# Side-chain swaps in a minibinder against a DUF5329 protein

The target is a DUF5329 domain-containing protein from Gammaproteobacteria.

Target sequence: MRIFTGERARWLMAAGIAVLAMATNVQAQTTPQAAQEIKGLLDFVEHSQCQFVRNGTEYPAPQARQHLEKKLNYLEGKNMVSSAEDFIDLAATKSSMSGKAYEVRCAAGSQPASSWLKAELQRQRQRQPH

Starting binder: MERVYKLAEGIDEELETGDWSEDMIRLFEEKLIELARLIGEAAREGADPDAIDQAVRELEYLIAYFERKAAEWRRENA

This is the structural model for those sequences.
């Protein structure tokens, strides 16, 4: 039995087919508004002075920001993020491997990272009058 | 086969994006074993042989990827 890079190899080969090349490969589908909102959430995480729990381990805020950026890049490479809500749901809610919810621990207490970020998204949107 | 694909993708994402620790290495090992078990169950339940073959190749890829990343981490944290 030959060892192949299974799922990843299939992705690369499919992207190399001439028909798929005309449809463009991976292109960020994040709107400028969504990209700005996601950046605002990442900045909020970095400067929060909270601890972030993933798979039972606490991480300081700068490491949490770095982890979320890596997940964002991964998901954007698959065209899975079109909104800030997509980012929260797919990157910041739970481990895709373990299924464990991400948590944030601040001086005020602990809560799911998803709820924490959704609340901040609402606050940032409310600070932008139209 | 849905459970197989979902777990394989979850392992791949965590290998690409996660932080590393002895606890995470044990978690990766547990999930790779679980993936192997799910593939075996799907084969015994009569899943498409081509899909099983692809899943076995993906498992082999993920094991190799995990072993390389774990060795790198251990060198840096020895």
């Amino acid at each position: 039995m030959r060892i192949f890079t299974g799922e990843r190899a299939r992705w690369l080969m499919a992207a190399g087919i001439a028909v798929l090349a005309m449809a463009t490969n991976v292109q960020a589908q994040t709107t400028p508004q969504a990209a700005q909102e996601i950046k605002g959430l990442l900045d909020f995480v970095e400067h929060s002075q909270c601890q972030f729990v993933r798979n039972g381990t606490e991480y300081p805020a700068p490491q949490a920001r770095q982890h979320l950026e890596k997940k964002l890049n991964y998901l954007e490479g698959k065209n899975m993020v079109s909104s800030a809500e997509d980012f929260i749901d797919l990157a910041a809610t739970k481990s895709s491997m373990s299924g464990k919810a991400y948590e944030v621990r601040c001086a005020a207490g602990s809560q799911p990272a998803s709820s924490w970020l959704k609340a901040e998204l609402q606050r940032q949107r409310q600070r932008q009058p139209h | 086969m849905e459970r197989v694909y979902k777990l394989a993708e979850g392992i791949d994402e965590e290998l690409e994006t996660g932080d590393w620790s002895e606890d995470m290495i044990r978690l990766f090992e547990e999930k790779l074993i679980e993936l192997a078990r799910l593939i075996g169950e799907a084969a015994r339940e009569g899943a498409d042989p081509d899909a099983i073959d692809q899943a076995v190749r993906e498992l082999e890829y993920l094991i190799a990827y995990f072993e390389r990343k774990a060795a790198e981490w251990r060198r840096e944290n020895a």

Every structure and binding outcome here is predicted by computation, and none has been measured.

Trial 1. The starting binder is the first template, the design that each variant is built on and compared with. The swaps are I to F at position 11 and D to N at position 19. I11 rests against target M97, while D19 forms a salt bridge with target R54 and lies against Y59. Predicted binding is sharply reduced, and no reliable complex emerges. The added bulk, the lost charge or both could be responsible.

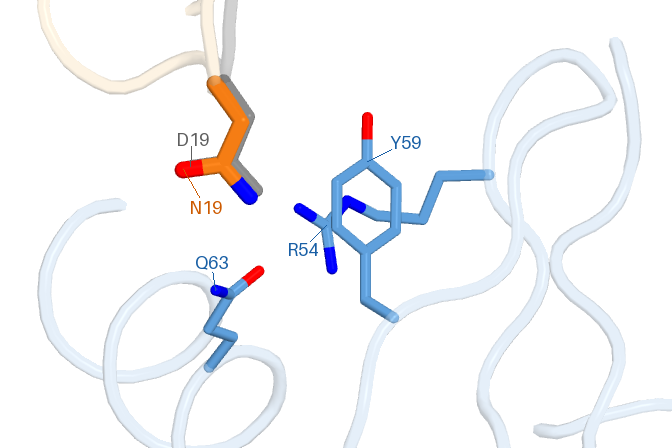
D to N at position 19 near target R54, Y59 and Q63, with the old side chain gray, the new one orange and target residues blue. Here and below, any dashes link polar atoms that lie close in one sampled model; some don't hold up in repeat predictions, and the text doesn't count them.

Trial 2. The binder's second helix takes M to G at position 24 and F to H at position 28, where the old residues touch target N55 and M97, respectively. Predicted binding is reduced. The binder docks differently, and neither new residue keeps a steady contact. Lost hydrophobic surface is a likely cause, and glycine may also loosen the helix.

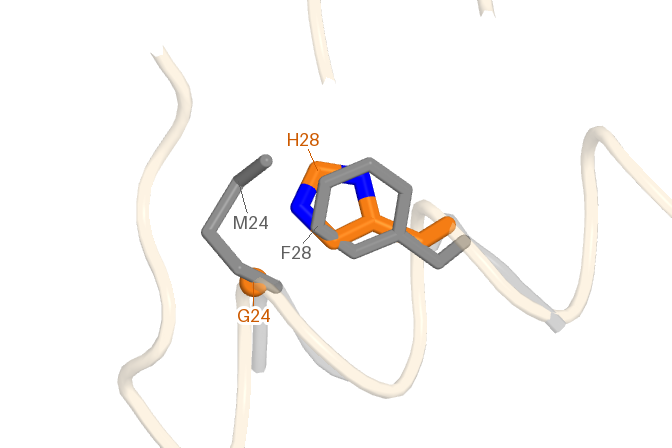
M to G at position 24 and F to H at position 28, with the old binder overlaid on the new pose.

Trial 3. This variant combines E to A at position 14 with K to L at position 31. Both old residues lean on target M97, and E14 also hydrogen-bonds to target S95. The result is a large reduction in predicted binding. The binder sits differently, with neither position holding the target. Alanine cannot supply that hydrogen bond, and leucine may not match lysine's reach.

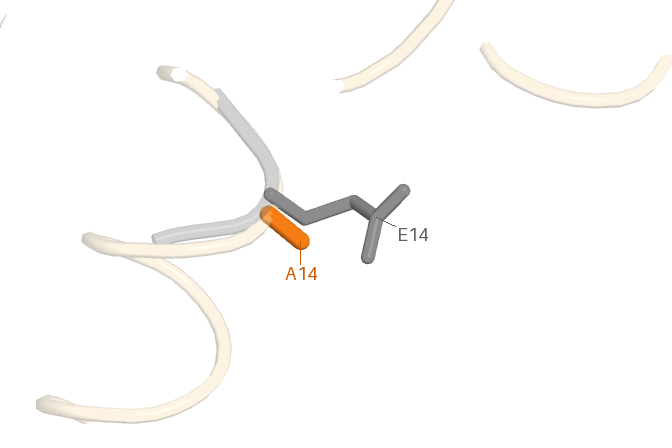
E to A at position 14, with the old binder overlaid on the new pose.

Trial 4. Three swaps come together: E to Q at position 13, E to V at position 16 and L to N at position 27. E13 lies against target K71 and Y74, with a salt bridge to K71 and a hydrogen bond to S96. E16 touches target Y74, and L27 meets target N55 and M97. Predicted binding is greatly reduced. Q13 stays in contact but loses both polar links, V16 still meets Y74, and N27 only grazes M97. These losses probably outweigh a new hydrogen bond from the backbone of binder G10 to target S96.

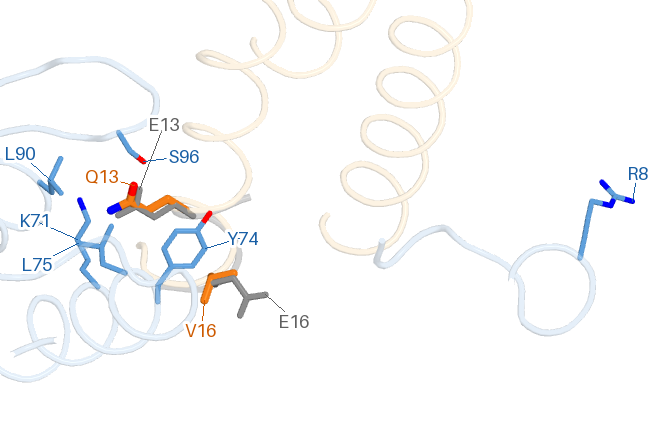
E to Q at position 13 and E to V at position 16, near target K71, Y74 and S96.

Trial 5. Next are E to D at position 14 and K to Y at position 31, again replacing two neighbors of target M97, one of them bonded to S95. Predicted binding is heavily reduced, and the binder cannot be placed with confidence. Aspartate keeps the charge but may fall short of S95, or the tyrosine ring may fit poorly.

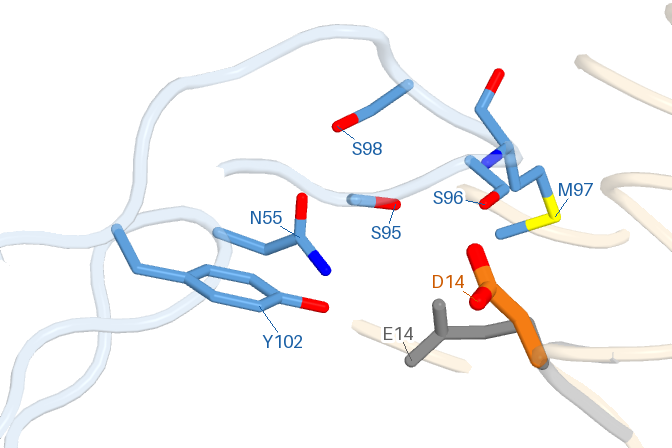
E to D at position 14, near target S95, S96 and M97.

Trial 6. The swaps are T to Y at position 17 and D to L at position 53. T17 nestles against target K70, K71 and Y74, while D53 has no lasting target contact. A steep reduction in predicted binding follows, with no dependable pose. One plausible reading is that tyrosine is too large for threonine's space.

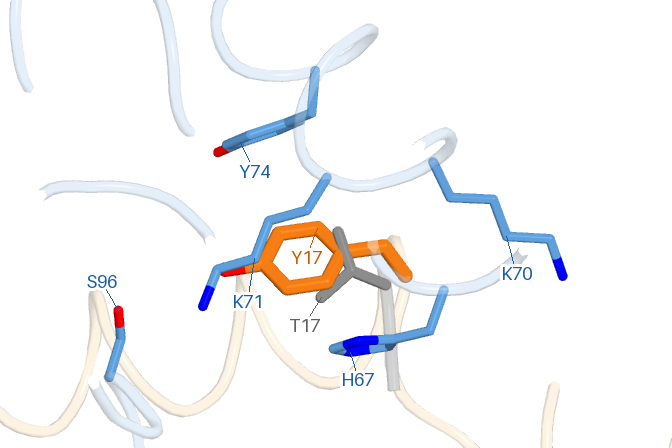
T to Y at position 17, among target H67, K70, K71 and Y74.

Trial 7. I to A at position 33 accompanies E to Q at position 58. These sit in the binder's second and third helices, and neither steadily touches the target. Predicted binding is improved, and this variant becomes the template. The pose shifts, but both new residues remain off the interface, so the contacts do not explain the gain.

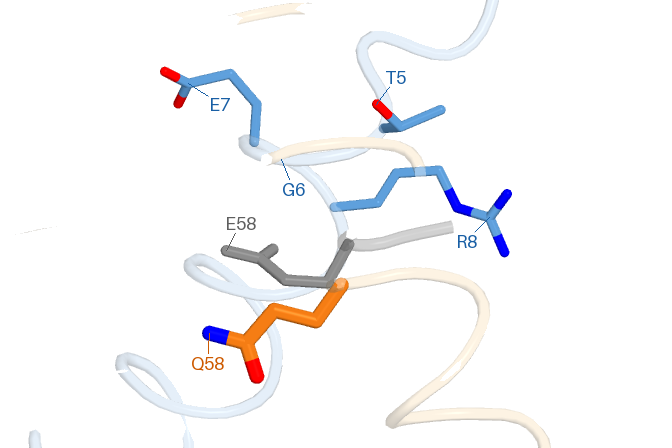
E to Q at position 58, with target T5, G6, E7 and R8.

Trial 8. The first helix receives D to E at position 12 and E to V at position 16. D12 hydrogen-bonds to target Y74, and E16 rests on the same residue. Predicted binding is essentially unchanged, so the template stays. In a shifted pose, V16 still covers Y74, E12 brushes target Y74 and K78, and binder E9 loses its hydrogen bond to Y74. The hydrogen bonds along this edge appear dispensable.

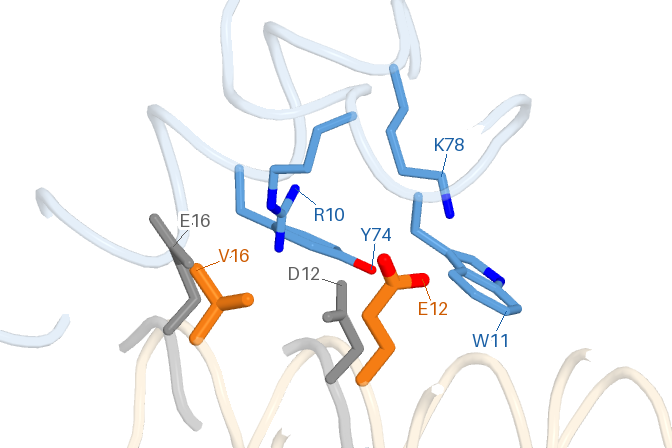
D to E at position 12 and E to V at position 16, near target Y74 and K78.

Trial 9. This trial makes S to N at position 21, G to E at position 40 and D to R at position 53. None of the old residues has a steady target contact. Predicted binding is improved, and all three swaps enter the template. The binder shifts, and N21, in the loop after its first helix, lightly touches target T57 and Y59. E40 and R53 stay off the interface. The loop contact may help, as may replacing a helical glycine, but their effects cannot be separated.

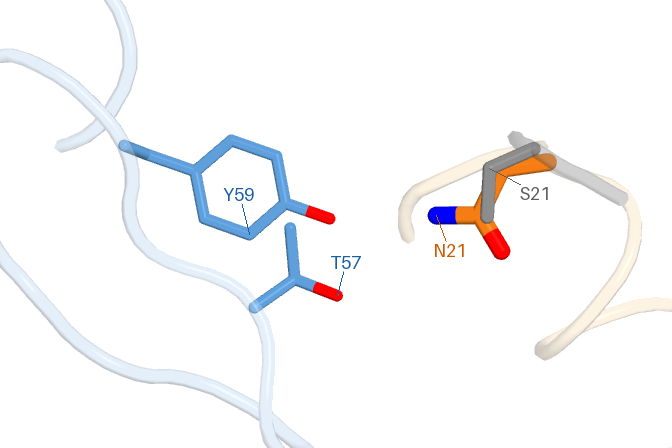
S to N at position 21, beside target T57 and Y59.

Trial 10. The swaps are G to A at position 10, E to F at position 13 and D to E at position 19. G10 skims target S96 and M97, E13 bonds to target K71 and S96, and D19 pairs with target R54 and now hydrogen-bonds to Y59. Predicted binding is strongly reduced. A10 presses on S96, F13 lies against target K71, Y74 and L75 without polar links, and E19 keeps the salt bridge but not the hydrogen bond. Binder E14 trades target S95 for K71. New contacts from binder L27 and K31 apparently cannot compensate for the disrupted polar network.

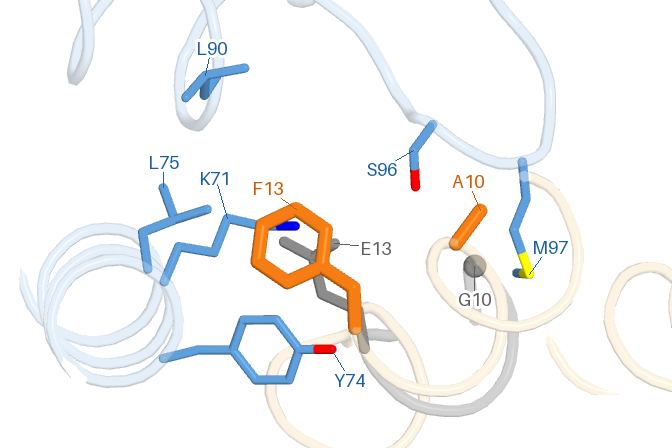
G to A at position 10 and E to F at position 13, near target K71, Y74, L75 and S96.

Trial 11. D to I at position 12 is paired with E to V at position 60. D12 hydrogen-bonds to target Y74, whereas E60, in the third helix, has no regular target partner. Predicted binding is improved, making this the template. I12 only brushes Y74, and V60 stays clear. Binder E9 loses its links to target Y74 and K78, while binder L27 regains contact with target N55. A better seat for the second helix might contribute, but neither swap can take sole credit.

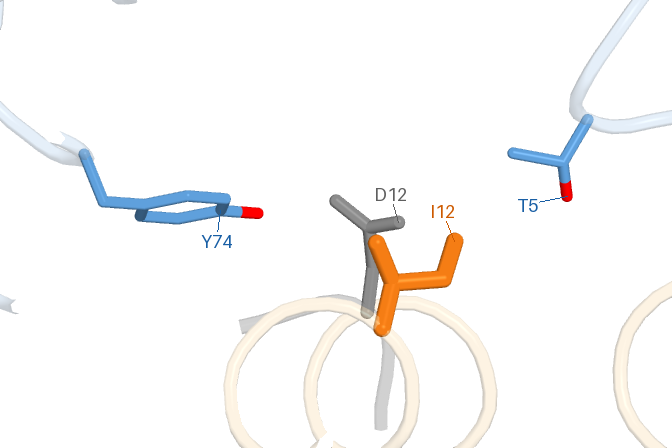
D to I at position 12, with target T5 and Y74.

Trial 12. This variant carries D to Y at position 19, L to D at position 27 and F to M at position 28. D19 holds target R54 and Y59, L27 touches target N55, and both L27 and F28 flank target M97. Predicted binding is reduced by a wide margin, and no convincing pose remains. Removing the salt bridge and placing a charge beside methionine are both plausible costs.

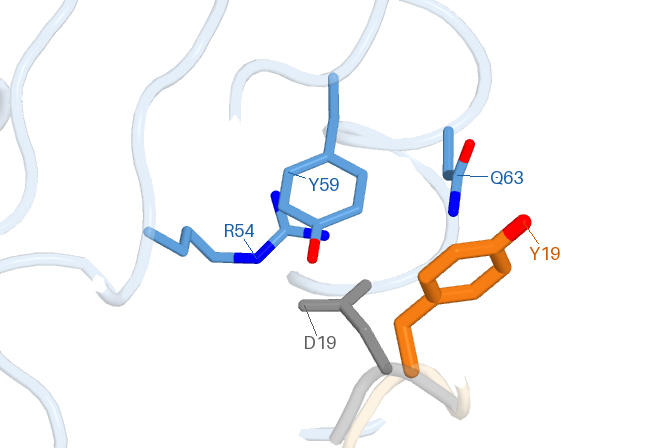
D to Y at position 19, near target R54, Y59 and Q63.

Trial 13. Two charges flip, with E to K at position 13 and R to E at position 57. E13 links to target K71 and S96, while R57 lies off the interface. Predicted binding is sharply reduced. K13 touches target Y74 and hydrogen-bonds to the backbone of target L90, and binder E14 again leaves S95 for K71. The target's lysine probably favors an acidic partner over another positive charge.

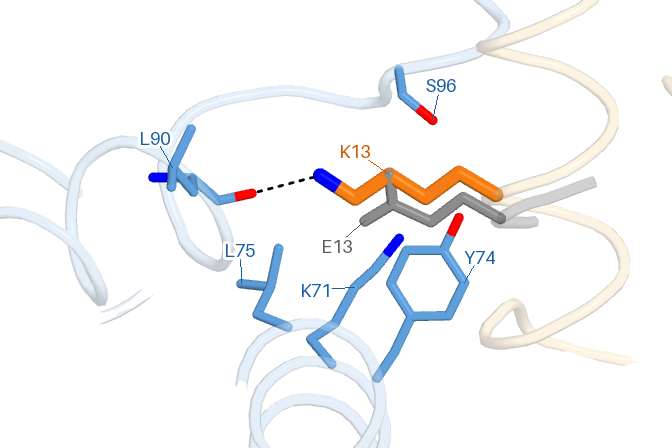
E to K at position 13, among target K71, Y74, L90 and S96.

Trial 14. The swaps are E to L at position 13, T to L at position 17 and K to F at position 31. E13 and T17 share target K71 and Y74, and K31 lies along target M97. The reduction in predicted binding is large. L13 keeps the packing but no polar links, L17 and binder E16 lose contact with Y74, and F31 meets target M97 and S98. Hydrophobic contact seems a poor substitute for glutamate's bonds, though any of the three swaps could contribute.

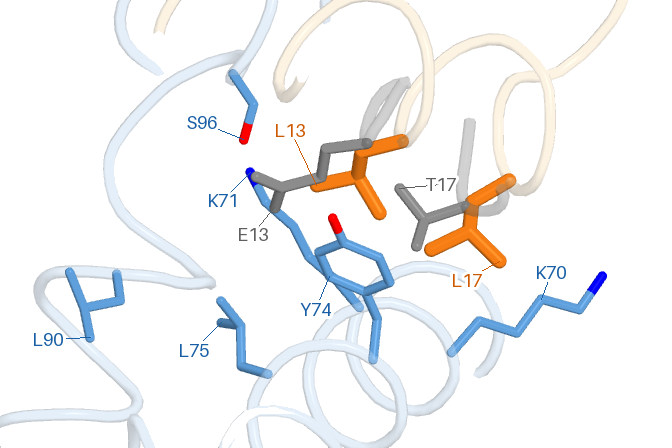
E to L at position 13 and T to L at position 17, near target K70, K71, Y74 and S96.

Trial 15. I to L at position 11 comes with T to W at position 17. I11 touches target M97, and T17 sits against target K70, K71 and Y74. Predicted binding is greatly reduced, leaving no trustworthy pose. Crowding at position 17 would fit the tyrosine and leucine variants too, although the reshaped side chain at position 11 may also matter.

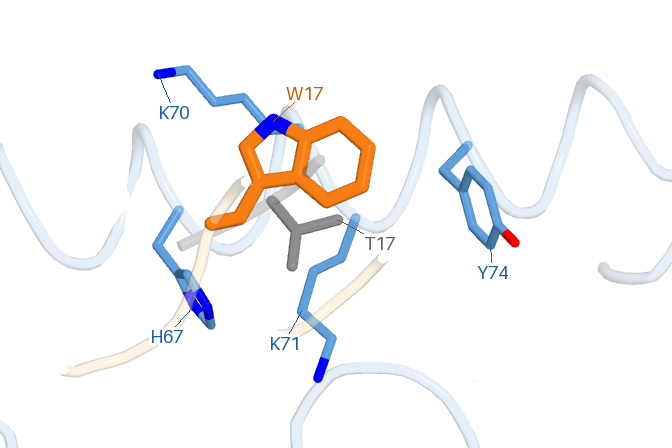
T to W at position 17, among target H67, K70, K71 and Y74.

Trial 16. Here the swaps are G to L at position 10 and Q to L at position 54. G10 just reaches target S96 and M97, and Q54 has no steady contact. Predicted binding is heavily reduced. L10 presses on S96 and the binder shifts. E13 loses its packing on target K71, L27 moves from target N55 to S98, and binder E9 regains its salt bridge to target K78. As may happen with alanine, a side chain here seems to intrude on the target's loop.

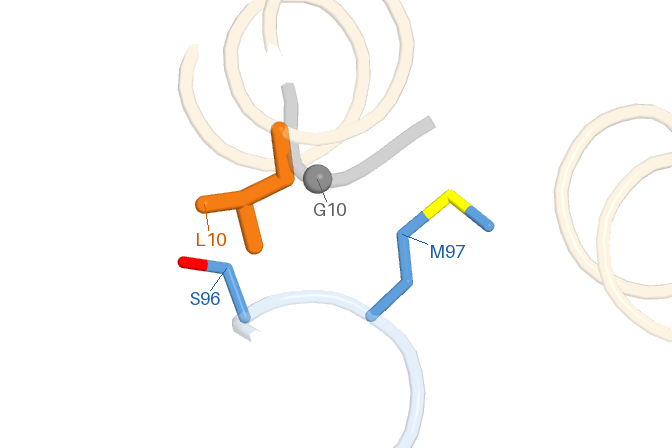
G to L at position 10, beside target S96 and M97.

The best design overall is the template from trial 11, with a confidently modelled interface and predicted binding greatly improved over the start. It carries D to I at position 12, S to N at position 21, I to A at position 33, G to E at position 40, D to R at position 53, E to Q at position 58 and E to V at position 60.

Final binder: MERVYKLAEGIIEELETGDWNEDMIRLFEEKLAELARLIEEAAREGADPDAIRQAVRQLVYLIAYFERKAAEWRRENA

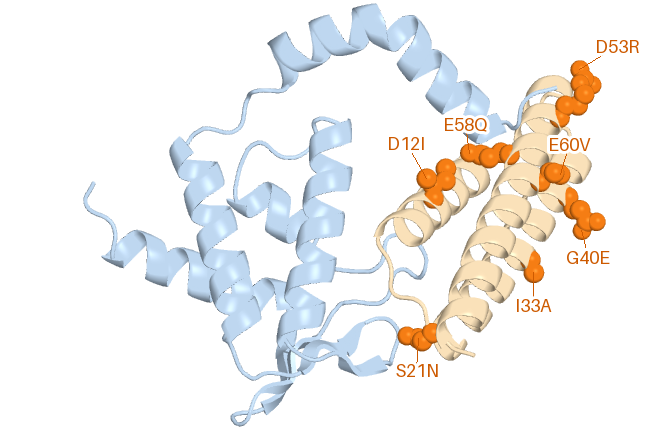
The final complex, with the target pale blue, the binder pale orange and side chains that differ from the start as orange spheres.

What does this target want from a binder? The predictions favor three acidic anchors: E13 for target K71 and S96, E14 for target S95, and D19 for target R54 and Y59. Binder N21 adds a hydrogen bond to Y59 in the final model. They also favor nonpolar surface around target M97, supplied by I11, L27, F28 and the long side chain of K31, with M24 and L27 against target N55. Small residues suit positions 10 and 17, while positions 12 and 16 tolerate branched hydrophobic ones.

The predictions argue against removing or resizing the acidic anchors, adding bulk at positions 10 or 17, and putting polar residues at positions 27 or 28. Because every trial combines swaps, these are patterns across variants and not isolated effects. Each predicted gain leaves the central contact residues intact and changes only the rim of the interface or positions beyond it.